Biochemist: The target is a thioredoxin domain-containing protein from Pseudomonadota: MNRRTFLITSTAAAVALPAFAGSIDYTPGLVDRHLAAGDTVFLDFTTQWCTTCNAQKRVLGKLKGQNPAYEQNIVFITVDYDDYRRDPLTVGLNIPRRSTLVALKGDKELGRIVAGTSTAQIQGLMDAALSASVA

The starting antibody Fv, numbered sequentially along each of its heavy (HC) and light (LC) chains, is: VH: EVQLVQSGAEVKKPGASVKVSCKASGYTFTYYFMHWVRQAPGQGLEWIGIIYPENGDLVYRRKFQGRVTMTADTSTSTVYMELSSLRSEDTAVYYCARDGLQVILDVWGQGTLVTVSS VL: DVQVTQSPSSLSASVGDRVTITCRSSQSLDQGDGDYDLSWYLHKPGKAPQLLIYEASKRASGVPDRFSGSGSGTDFTLTISSLQPEDFATYYCMQRYRKTLTFGQGTKVEIK

Predicted structure:
Amino acid sequence: MNRRTFLITSTAAAVALPAFAGSIDYTPGLVDRHLAAGDTVFLDFTTQWCTTCNAQKRVLGKLKGQNPAYEQNIVFITVDYDDYRRDPLTVGLNIPRRSTLVALKGDKELGRIVAGTSTAQIQGLMDAALSASVA
Amino acid sequence: EVQLVQSGAEVKKPGASVKVSCKASGYTFTYYFMHWVRQAPGQGLEWIGIIYPENGDLVYRRKFQGRVTMTADTSTSTVYMELSSLRSEDTAVYYCARDGLQVILDVWGQGTLVTVSS
Amino acid sequence: DVQVTQSPSSLSASVGDRVTITCRSSQSLDQGDGDYDLSWYLHKPGKAPQLLIYEASKRASGVPDRFSGSGSGTDFTLTISSLQPEDFATYYCMQRYRKTLTFGQGTKVEIK
Repeated sequence: MNRRTFLITSTAAAVALPAFAGSIDYTPGLVDRHLAAGDTVFLDFTTQWCTTCNAQKRVLGKLKGQNPAYEQNIVFITVDYDDYRRDPLTVGLNIPRRSTLVALKGDKELGRIVAGTSTAQIQGLMDAALSASVA
Repeated sequence: EVQLVQSGAEVKKPGASVKVSCKASGYTFTYYFMHWVRQAPGQGLEWIGIIYPENGDLVYRRKFQGRVTMTADTSTSTVYMELSSLRSEDTAVYYCARDGLQVILDVWGQGTLVTVSS
Repeated sequence: DVQVTQSPSSLSASVGDRVTITCRSSQSLDQGDGDYDLSWYLHKPGKAPQLLIYEASKRASGVPDRFSGSGSGTDFTLTISSLQPEDFATYYCMQRYRKTLTFGQGTKVEIK
């Protein structure tokens, strides 16, 4: 009736997947390497001393906190527009100013926001990137 | 309504210091940079510096480095500018101005006249 | 070091006149960095300056459409298509370069 249960230690192979955490600072070639690896890339063209840039970062931070899937599936890269204004990445994407957000996958641009700060607008771009990342 | 309200006019002697306040209302104070600009009689506008109230990061125009101190008090939503070792050429109207979204210097304080005379 | 020069220093005009003010940025290493961070301000004695134009050509909220800005590179223009009584003032251009701002010396628009 009552059975003494024996305890067998079991080893479960837990595969820890690489996690994408936070935003990575751009260096030449970084975006190309991630796109070639099949990653979905979200670019924040930004400067210091920029109120609009900071407003965008606050929205991005809030949205990342509300849905971990964004950081789990999207590579977020910060591009200093003052330092990289003439970089082949910036010129090739025709970035018109600081406060420009761009989502990329493969050889496609999924969308962009120029100087927009609304939560709905930024969430729409992040969701487009998320959808592309899991397709 | 977004407003910047500055402290009243000051009369100072050469060698003294002056501290001008700028109280912000109608917006989230820590989200916007604040600038200081002055205009001496018969002169144009002259930028003094910028401060970020959120963390106190700042830059002064080189001409004012060593004589100007800017601070922010987030508990009162107030920015301060102190100018030391005053000279007669520091006689001016001093303005605070907010660095806005997509536009710069979008809201200005009413100005504070500082007169330096012996 | 970025210099910003306005022309003319002053002008006399009548109500209804077309007024053109120019702003020239110095020839520095600032190619493509600050050309579009140019704004225009109106200033009257005893009042705070007022933003008119930002990003060289965009009108600020509430600014009448008689005010327009143009230009690129080092040369920028403010135009008032038909001068009104309230437009007699001093006008300033201002350039942002990275973390610093530089005002032009100003253009005083006076009644003829």

Structural biologist: Every structure and outcome here is a computed prediction, with no binding measurements behind it.

Biochemist: What happens with HC I50F and LC D33N together?

Structural biologist: That design is predicted to bind far worse. In the parent sequence, HC Ile50 in CDR-H2 rests against target Trp49, and LC Asp33 in CDR-L1 forms a salt bridge with target Arg85. Phenylalanine may crowd the tryptophan, and asparagine removes a charge. The model cannot place the mutant reliably, and either mutation could be responsible.

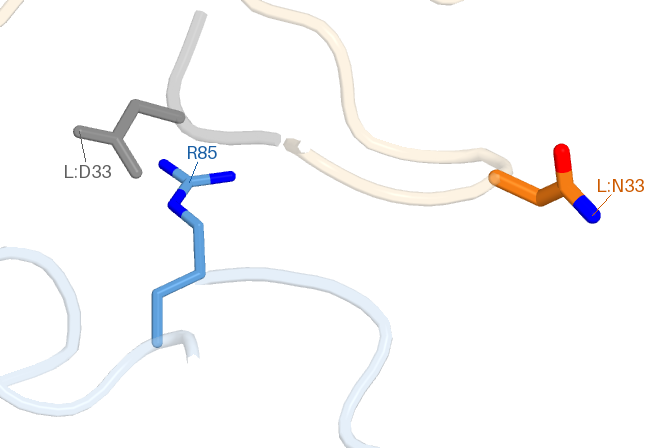
LC D33N near target Arg85, with the old side chain in gray, the new one in orange and the target in blue. Only one of the repeated predictions is pictured each time, with dashes for its possible hydrogen bonds; the description keeps to bonds found in a majority of the models.

Biochemist: And HC Y52R, in CDR-H2?

Structural biologist: Predicted binding is weaker. The tyrosine hydrogen bonds to target Asn54, whereas arginine reaches the backbone of target Gln48 and lies against Trp49. Backbone bonds from CDR-H3 to target Thr51 rearrange, and the one to Thr52 disappears. A long, positive side chain here may shift how the antibody sits.

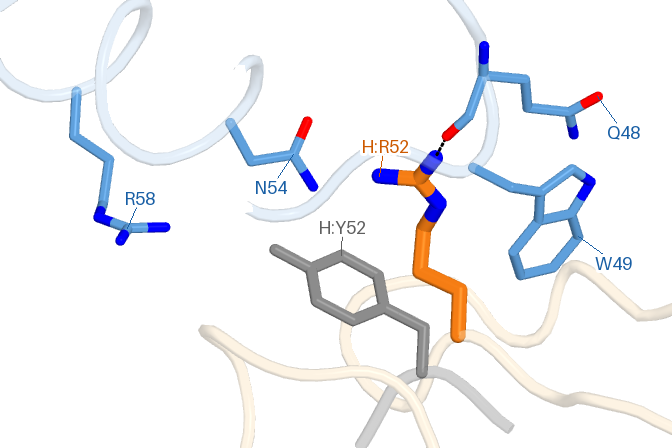
HC Y52R with target Gln48, Trp49, Asn54 and Arg58.

Biochemist: How about LC D37Q with LC R96Y?

Structural biologist: The pair is strongly disfavored by the calculation. LC Asp37 normally makes a salt bridge with target Arg98, which also lies against LC Arg96 in CDR-L3. Tyrosine would relieve that meeting of like charges, but glutamine gives up the salt bridge. With no dependable structure for this design, I can't separate the effects.

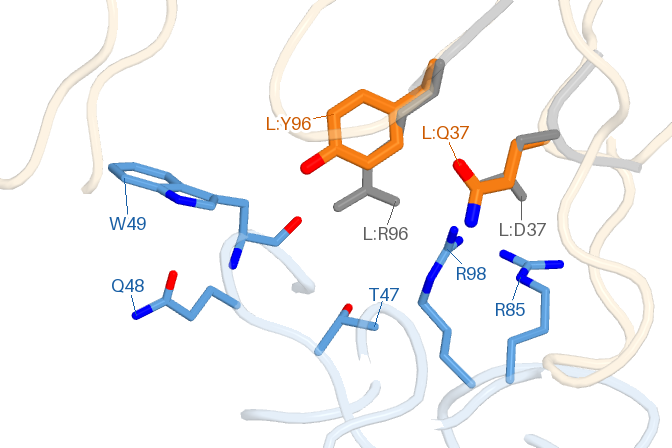
LC D37Q and LC R96Y with target residues including Trp49, Arg85 and Arg98.

Biochemist: What do HC Y31Q and HC D57L do?

Structural biologist: Predicted binding is about the same, so the parent sequence stays. At HC 31 in CDR-H1, glutamine keeps the tyrosine's contact with target Arg58 and adds a hydrogen bond to it. At HC 57, leucine touches target Trp49 as aspartate does, and also Gln48. Both positions seem tolerant, though opposing effects could be cancelling.

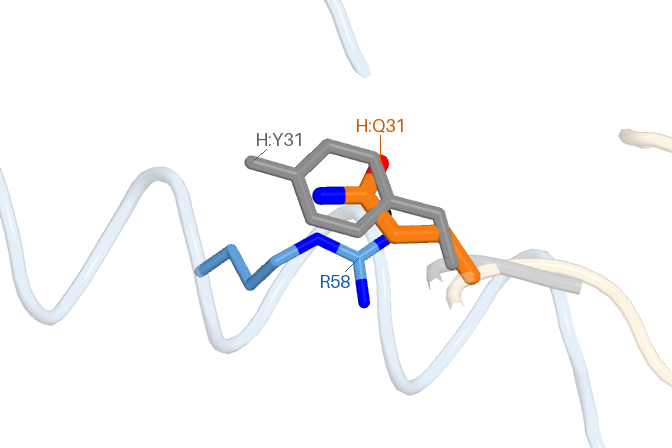
HC Y31Q beside target Arg58.

Biochemist: What about HC F33D alone?

Structural biologist: It is expected to reduce affinity sharply. HC Phe33 in CDR-H1 lies across target Trp49, Cys50 and Thr51, where a loop runs into a helix. The mutant has no reliable placement, presumably because a small, charged group cannot replace the ring's broad surface and is costly to bury.

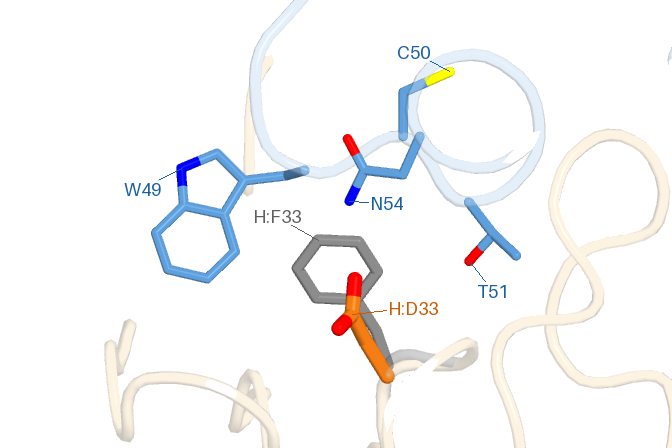
HC F33D with target Trp49, Cys50, Thr51 and Asn54.

Biochemist: And HC Q102M combined with LC R98K?

Structural biologist: By the model, that design is much less likely to bind, and its new contacts are uncertain. HC Gln102 in CDR-H3 bonds through its backbone to target Thr52 and through its side chain to the backbone of Ala115. Methionine lacks that side-chain amide. LC Arg98 engages target Asp82 and Asp83, and lysine keeps its charge but offers fewer hydrogen bond donors. Either loss could matter.

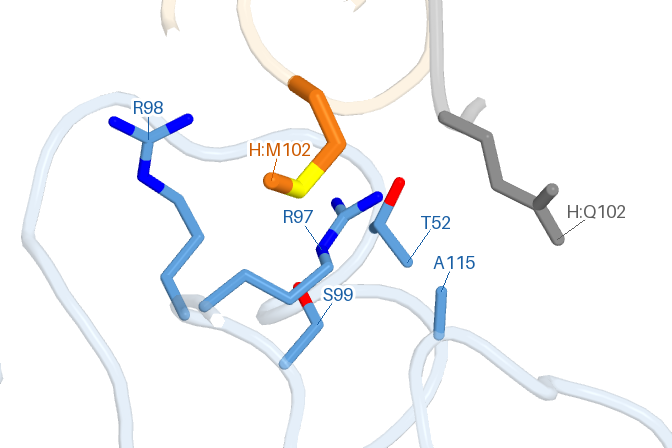
HC Q102M with target Thr52, Arg97, Arg98, Ser99 and Ala115.

Biochemist: How does HC I50R fare with HC Y52W?

Structural biologist: Predicted binding is far weaker, with no trustworthy arrangement of the complex. Arginine puts a long, charged chain where isoleucine meets target Trp49, while tryptophan adds bulk where tyrosine bonds to target Asn54. Crowding is plausible, but that is an inference from the parent structure.

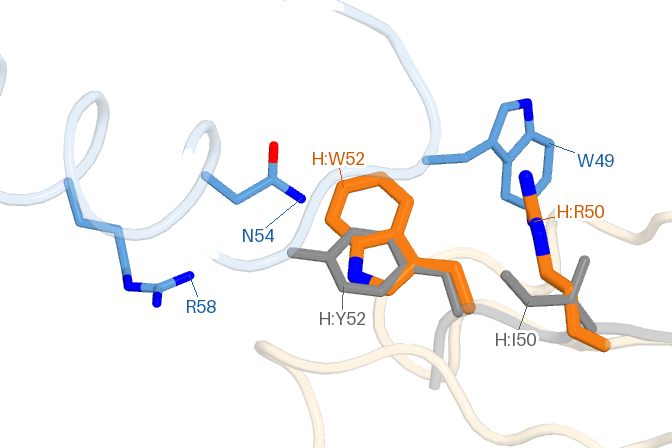
HC I50R and HC Y52W with target Trp49, Asn54 and Arg58.

Biochemist: What does HC Q102N do?

Structural biologist: It is predicted to bind better, and this design becomes the parent sequence. Asparagine preserves the backbone-mediated bonds to target Thr52 and Ala115. Its side chain now also nestles against Thr52 and hydrogen bonds to both Thr52 and target Arg97. Being one methylene shorter apparently puts the same amide within reach of more partners.

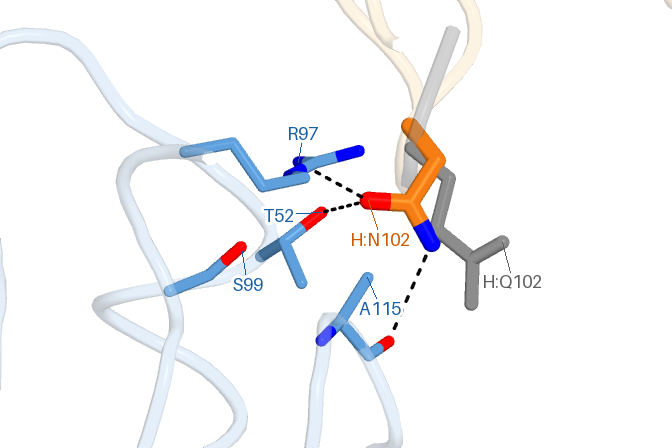
HC Q102N with target Thr52, Arg97, Ser99 and Ala115.

Biochemist: And HC D99N, in the same loop?

Structural biologist: That is expected to reduce affinity. Asparagine retains the backbone bond to target Thr51 and even adds a side-chain bond, but LC Arg96 loses a hydrogen bond to the backbone of target Trp49. Perhaps the aspartate's charge helps position that arginine. The local contacts alone don't explain the result.

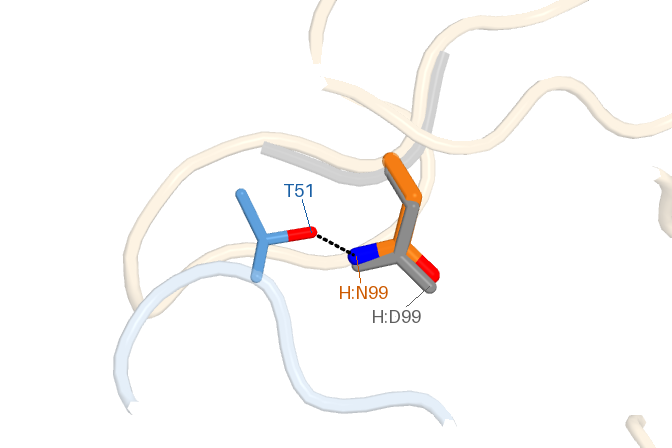
HC D99N beside target Thr51.

Biochemist: What about HC F33I plus HC G100K?

Structural biologist: The calculation strongly disfavors it and finds no convincing binding mode. Isoleucine is hydrophobic but lacks the flat ring that covers target Trp49, Cys50 and Thr51. HC Gly100 only grazes Thr51, yet there may be no room for lysine, or the loop may need glycine's flexibility. Neither mutation is tested alone.

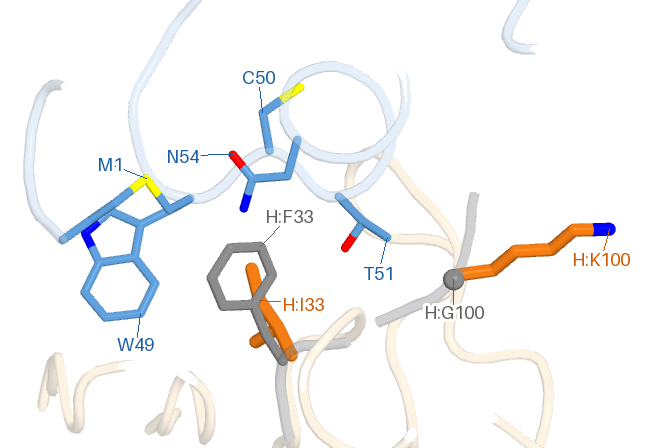
HC F33I and HC G100K with target residues including Trp49, Cys50 and Thr51.

Biochemist: How do HC Y52D and LC Q31D turn out?

Structural biologist: Predicted binding is stronger, and both join HC Q102N in the parent sequence. LC Gln31 only brushes target Arg85, whereas aspartate bonds to it through the backbone and forms a salt bridge with target Arg86. HC Asp52 gives up the bond to target Asn54 but stays against Trp49, and HC Asp99 gains a side-chain bond to target Thr51. An acid plausibly suits that arginine-bearing loop, although the credit belongs to the pair.

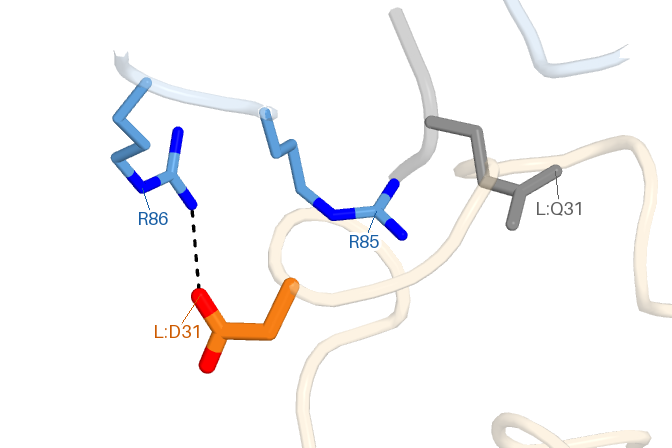
LC Q31D with target Arg85 and Arg86.

Biochemist: And LC Y36M with LC R98N?

Structural biologist: This design is predicted to bind worse. LC Tyr36 leans on target Arg97, while methionine finds no lasting contact. LC Arg98 has a salt bridge to target Asp82 in this parent, and the shorter, neutral asparagine hardly reaches it. Both losses may contribute.

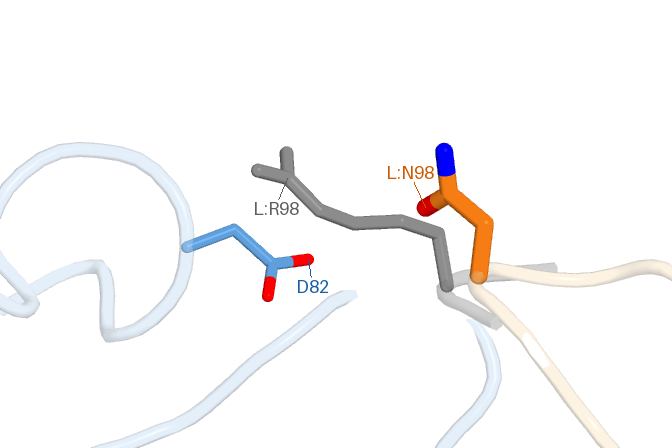
LC R98N beside target Asp82.

Biochemist: What happens with HC N102D and LC D30T?

Structural biologist: They are expected to reduce affinity. HC Asp102 keeps the bonds to target Thr52 and makes a salt bridge with Arg97, but loses the Ala115 backbone, probably because a carboxylate cannot donate a hydrogen bond. HC Tyr32 and HC Asp99 also lose interactions with target Thr51. LC Thr30 drops a marginal contact with target Arg86, so it may share the blame.

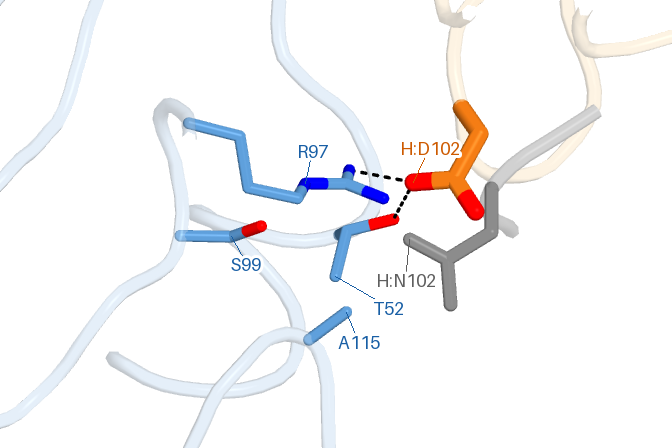
HC N102D with target Thr52, Arg97, Ser99 and Ala115.

Biochemist: How about HC I50G together with LC R98K?

Structural biologist: By the model, it is far less likely to bind. Glycine leaves little of the isoleucine's contact with target Trp49, and HC Asp52 and HC Asp57 come away from that ring too. LC Lys98 fails to hold target Asp82, suggesting that charge alone is insufficient there. A new salt bridge from HC Glu54 to target Arg58 does not compensate.

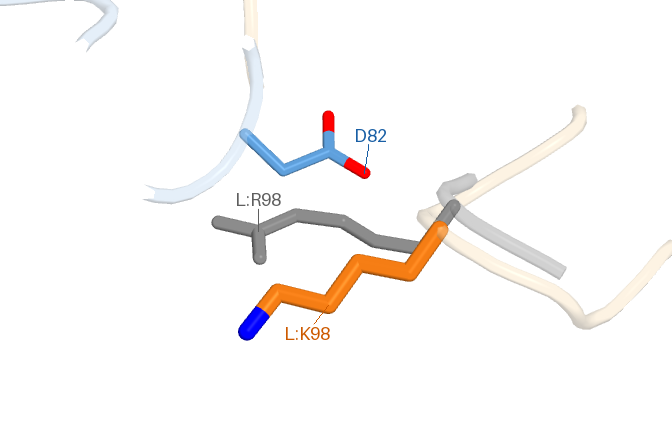
LC R98K beside target Asp82.

Biochemist: What if HC N102Q restores the original glutamine?

Structural biologist: Predicted binding is much weaker. Glutamine merely rests against target Ala115, without asparagine's hydrogen bonds to Thr52, Arg97 and the Ala115 backbone. This isolated reversal supports the idea that the amide's reach matters.

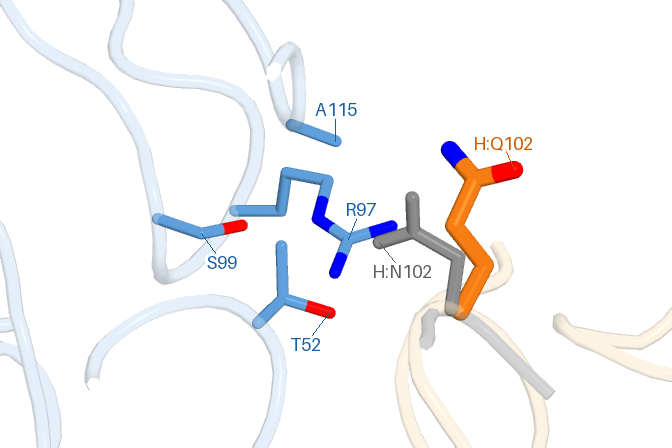
HC N102Q with target Thr52, Arg97, Ser99 and Ala115.

Biochemist: And HC D99E with LC Y36I?

Structural biologist: That pair is heavily disfavored by the calculation. Glutamate keeps the charge but loses the bonds to target Thr51, only skimming it and Trp49. LC Ile36 loses the tyrosine's contact with target Arg97, and HC Asn102 no longer bonds to target Ala115. The longer acid may displace CDR-H3, though the missing ring could also matter.

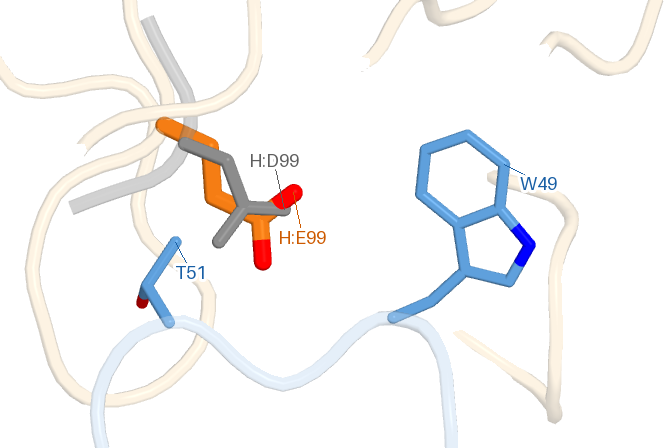
HC D99E with target Trp49 and Thr51.

Biochemist: What does HC L101P do?

Structural biologist: It is predicted to bind far worse. Leucine sits against target Thr51, while proline makes no stable contact. HC Asp99 loses its backbone bond to Thr51, and HC Asn102 its bond to target Arg97. Proline's constrained backbone probably distorts CDR-H3, spreading the damage to its neighbors.

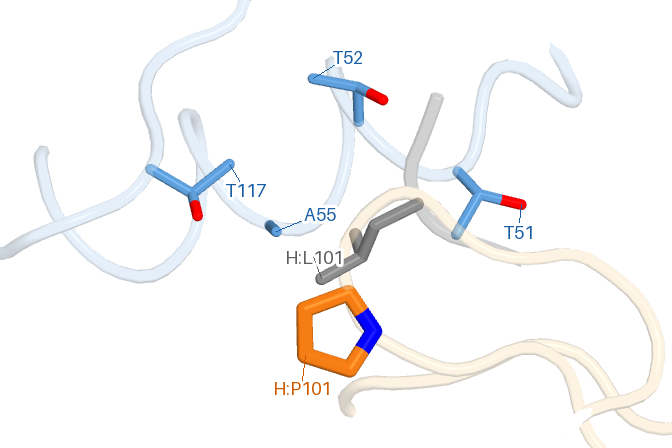
HC L101P with target Thr51, Thr52, Ala55 and Thr117.

Biochemist: Which design comes out best overall?

Structural biologist: The one carrying HC Y52D, HC Q102N and LC Q31D. It is predicted to bind far better than the starting antibody, with a confidently modelled interface. Its sequence is: VH: EVQLVQSGAEVKKPGASVKVSCKASGYTFTYYFMHWVRQAPGQGLEWIGIIDPENGDLVYRRKFQGRVTMTADTSTSTVYMELSSLRSEDTAVYYCARDGLNVILDVWGQGTLVTVSS VL: DVQVTQSPSSLSASVGDRVTITCRSSQSLDDGDGDYDLSWYLHKPGKAPQLLIYEASKRASGVPDRFSGSGSGTDFTLTISSLQPEDFATYYCMQRYRKTLTFGQGTKVEIK

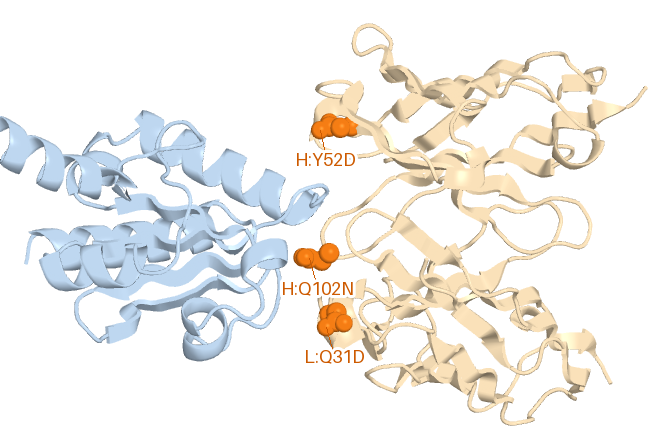
The final complex, with the target in pale blue, the antibody in pale orange and the mutated side chains as orange spheres.

Biochemist: So what does this target want from a binder?

Structural biologist: The predictions favor a close fit around the target stretch from Trp49 to Thr52. That means an aromatic ring at HC 33, aspartate at HC 99, leucine at HC 101 and the short amide of asparagine at HC 102, which links target Thr52, Arg97 and Ala115. Single mutations support each of those choices. Paired mutations suggest a medium-sized hydrophobic residue at HC 50, and aspartate is accommodated at HC 52.

Around that core, the predictions favor complementary charges, though this evidence also comes from pairs. LC Asp31 and LC Asp37 meet target Arg86 and Arg98, respectively, and LC Arg98 meets target Asp82. LC Tyr36 and the untested LC Glu55 engage target Arg97.

HC 31 and HC 57 look open to variation. The calculation argues against proline at HC 101, an acid at HC 33, arginine at HC 52 and, less certainly, a much larger or smaller residue at HC 50. Even conservative swaps in CDR-H3 need care, since a new local bond can come with losses elsewhere.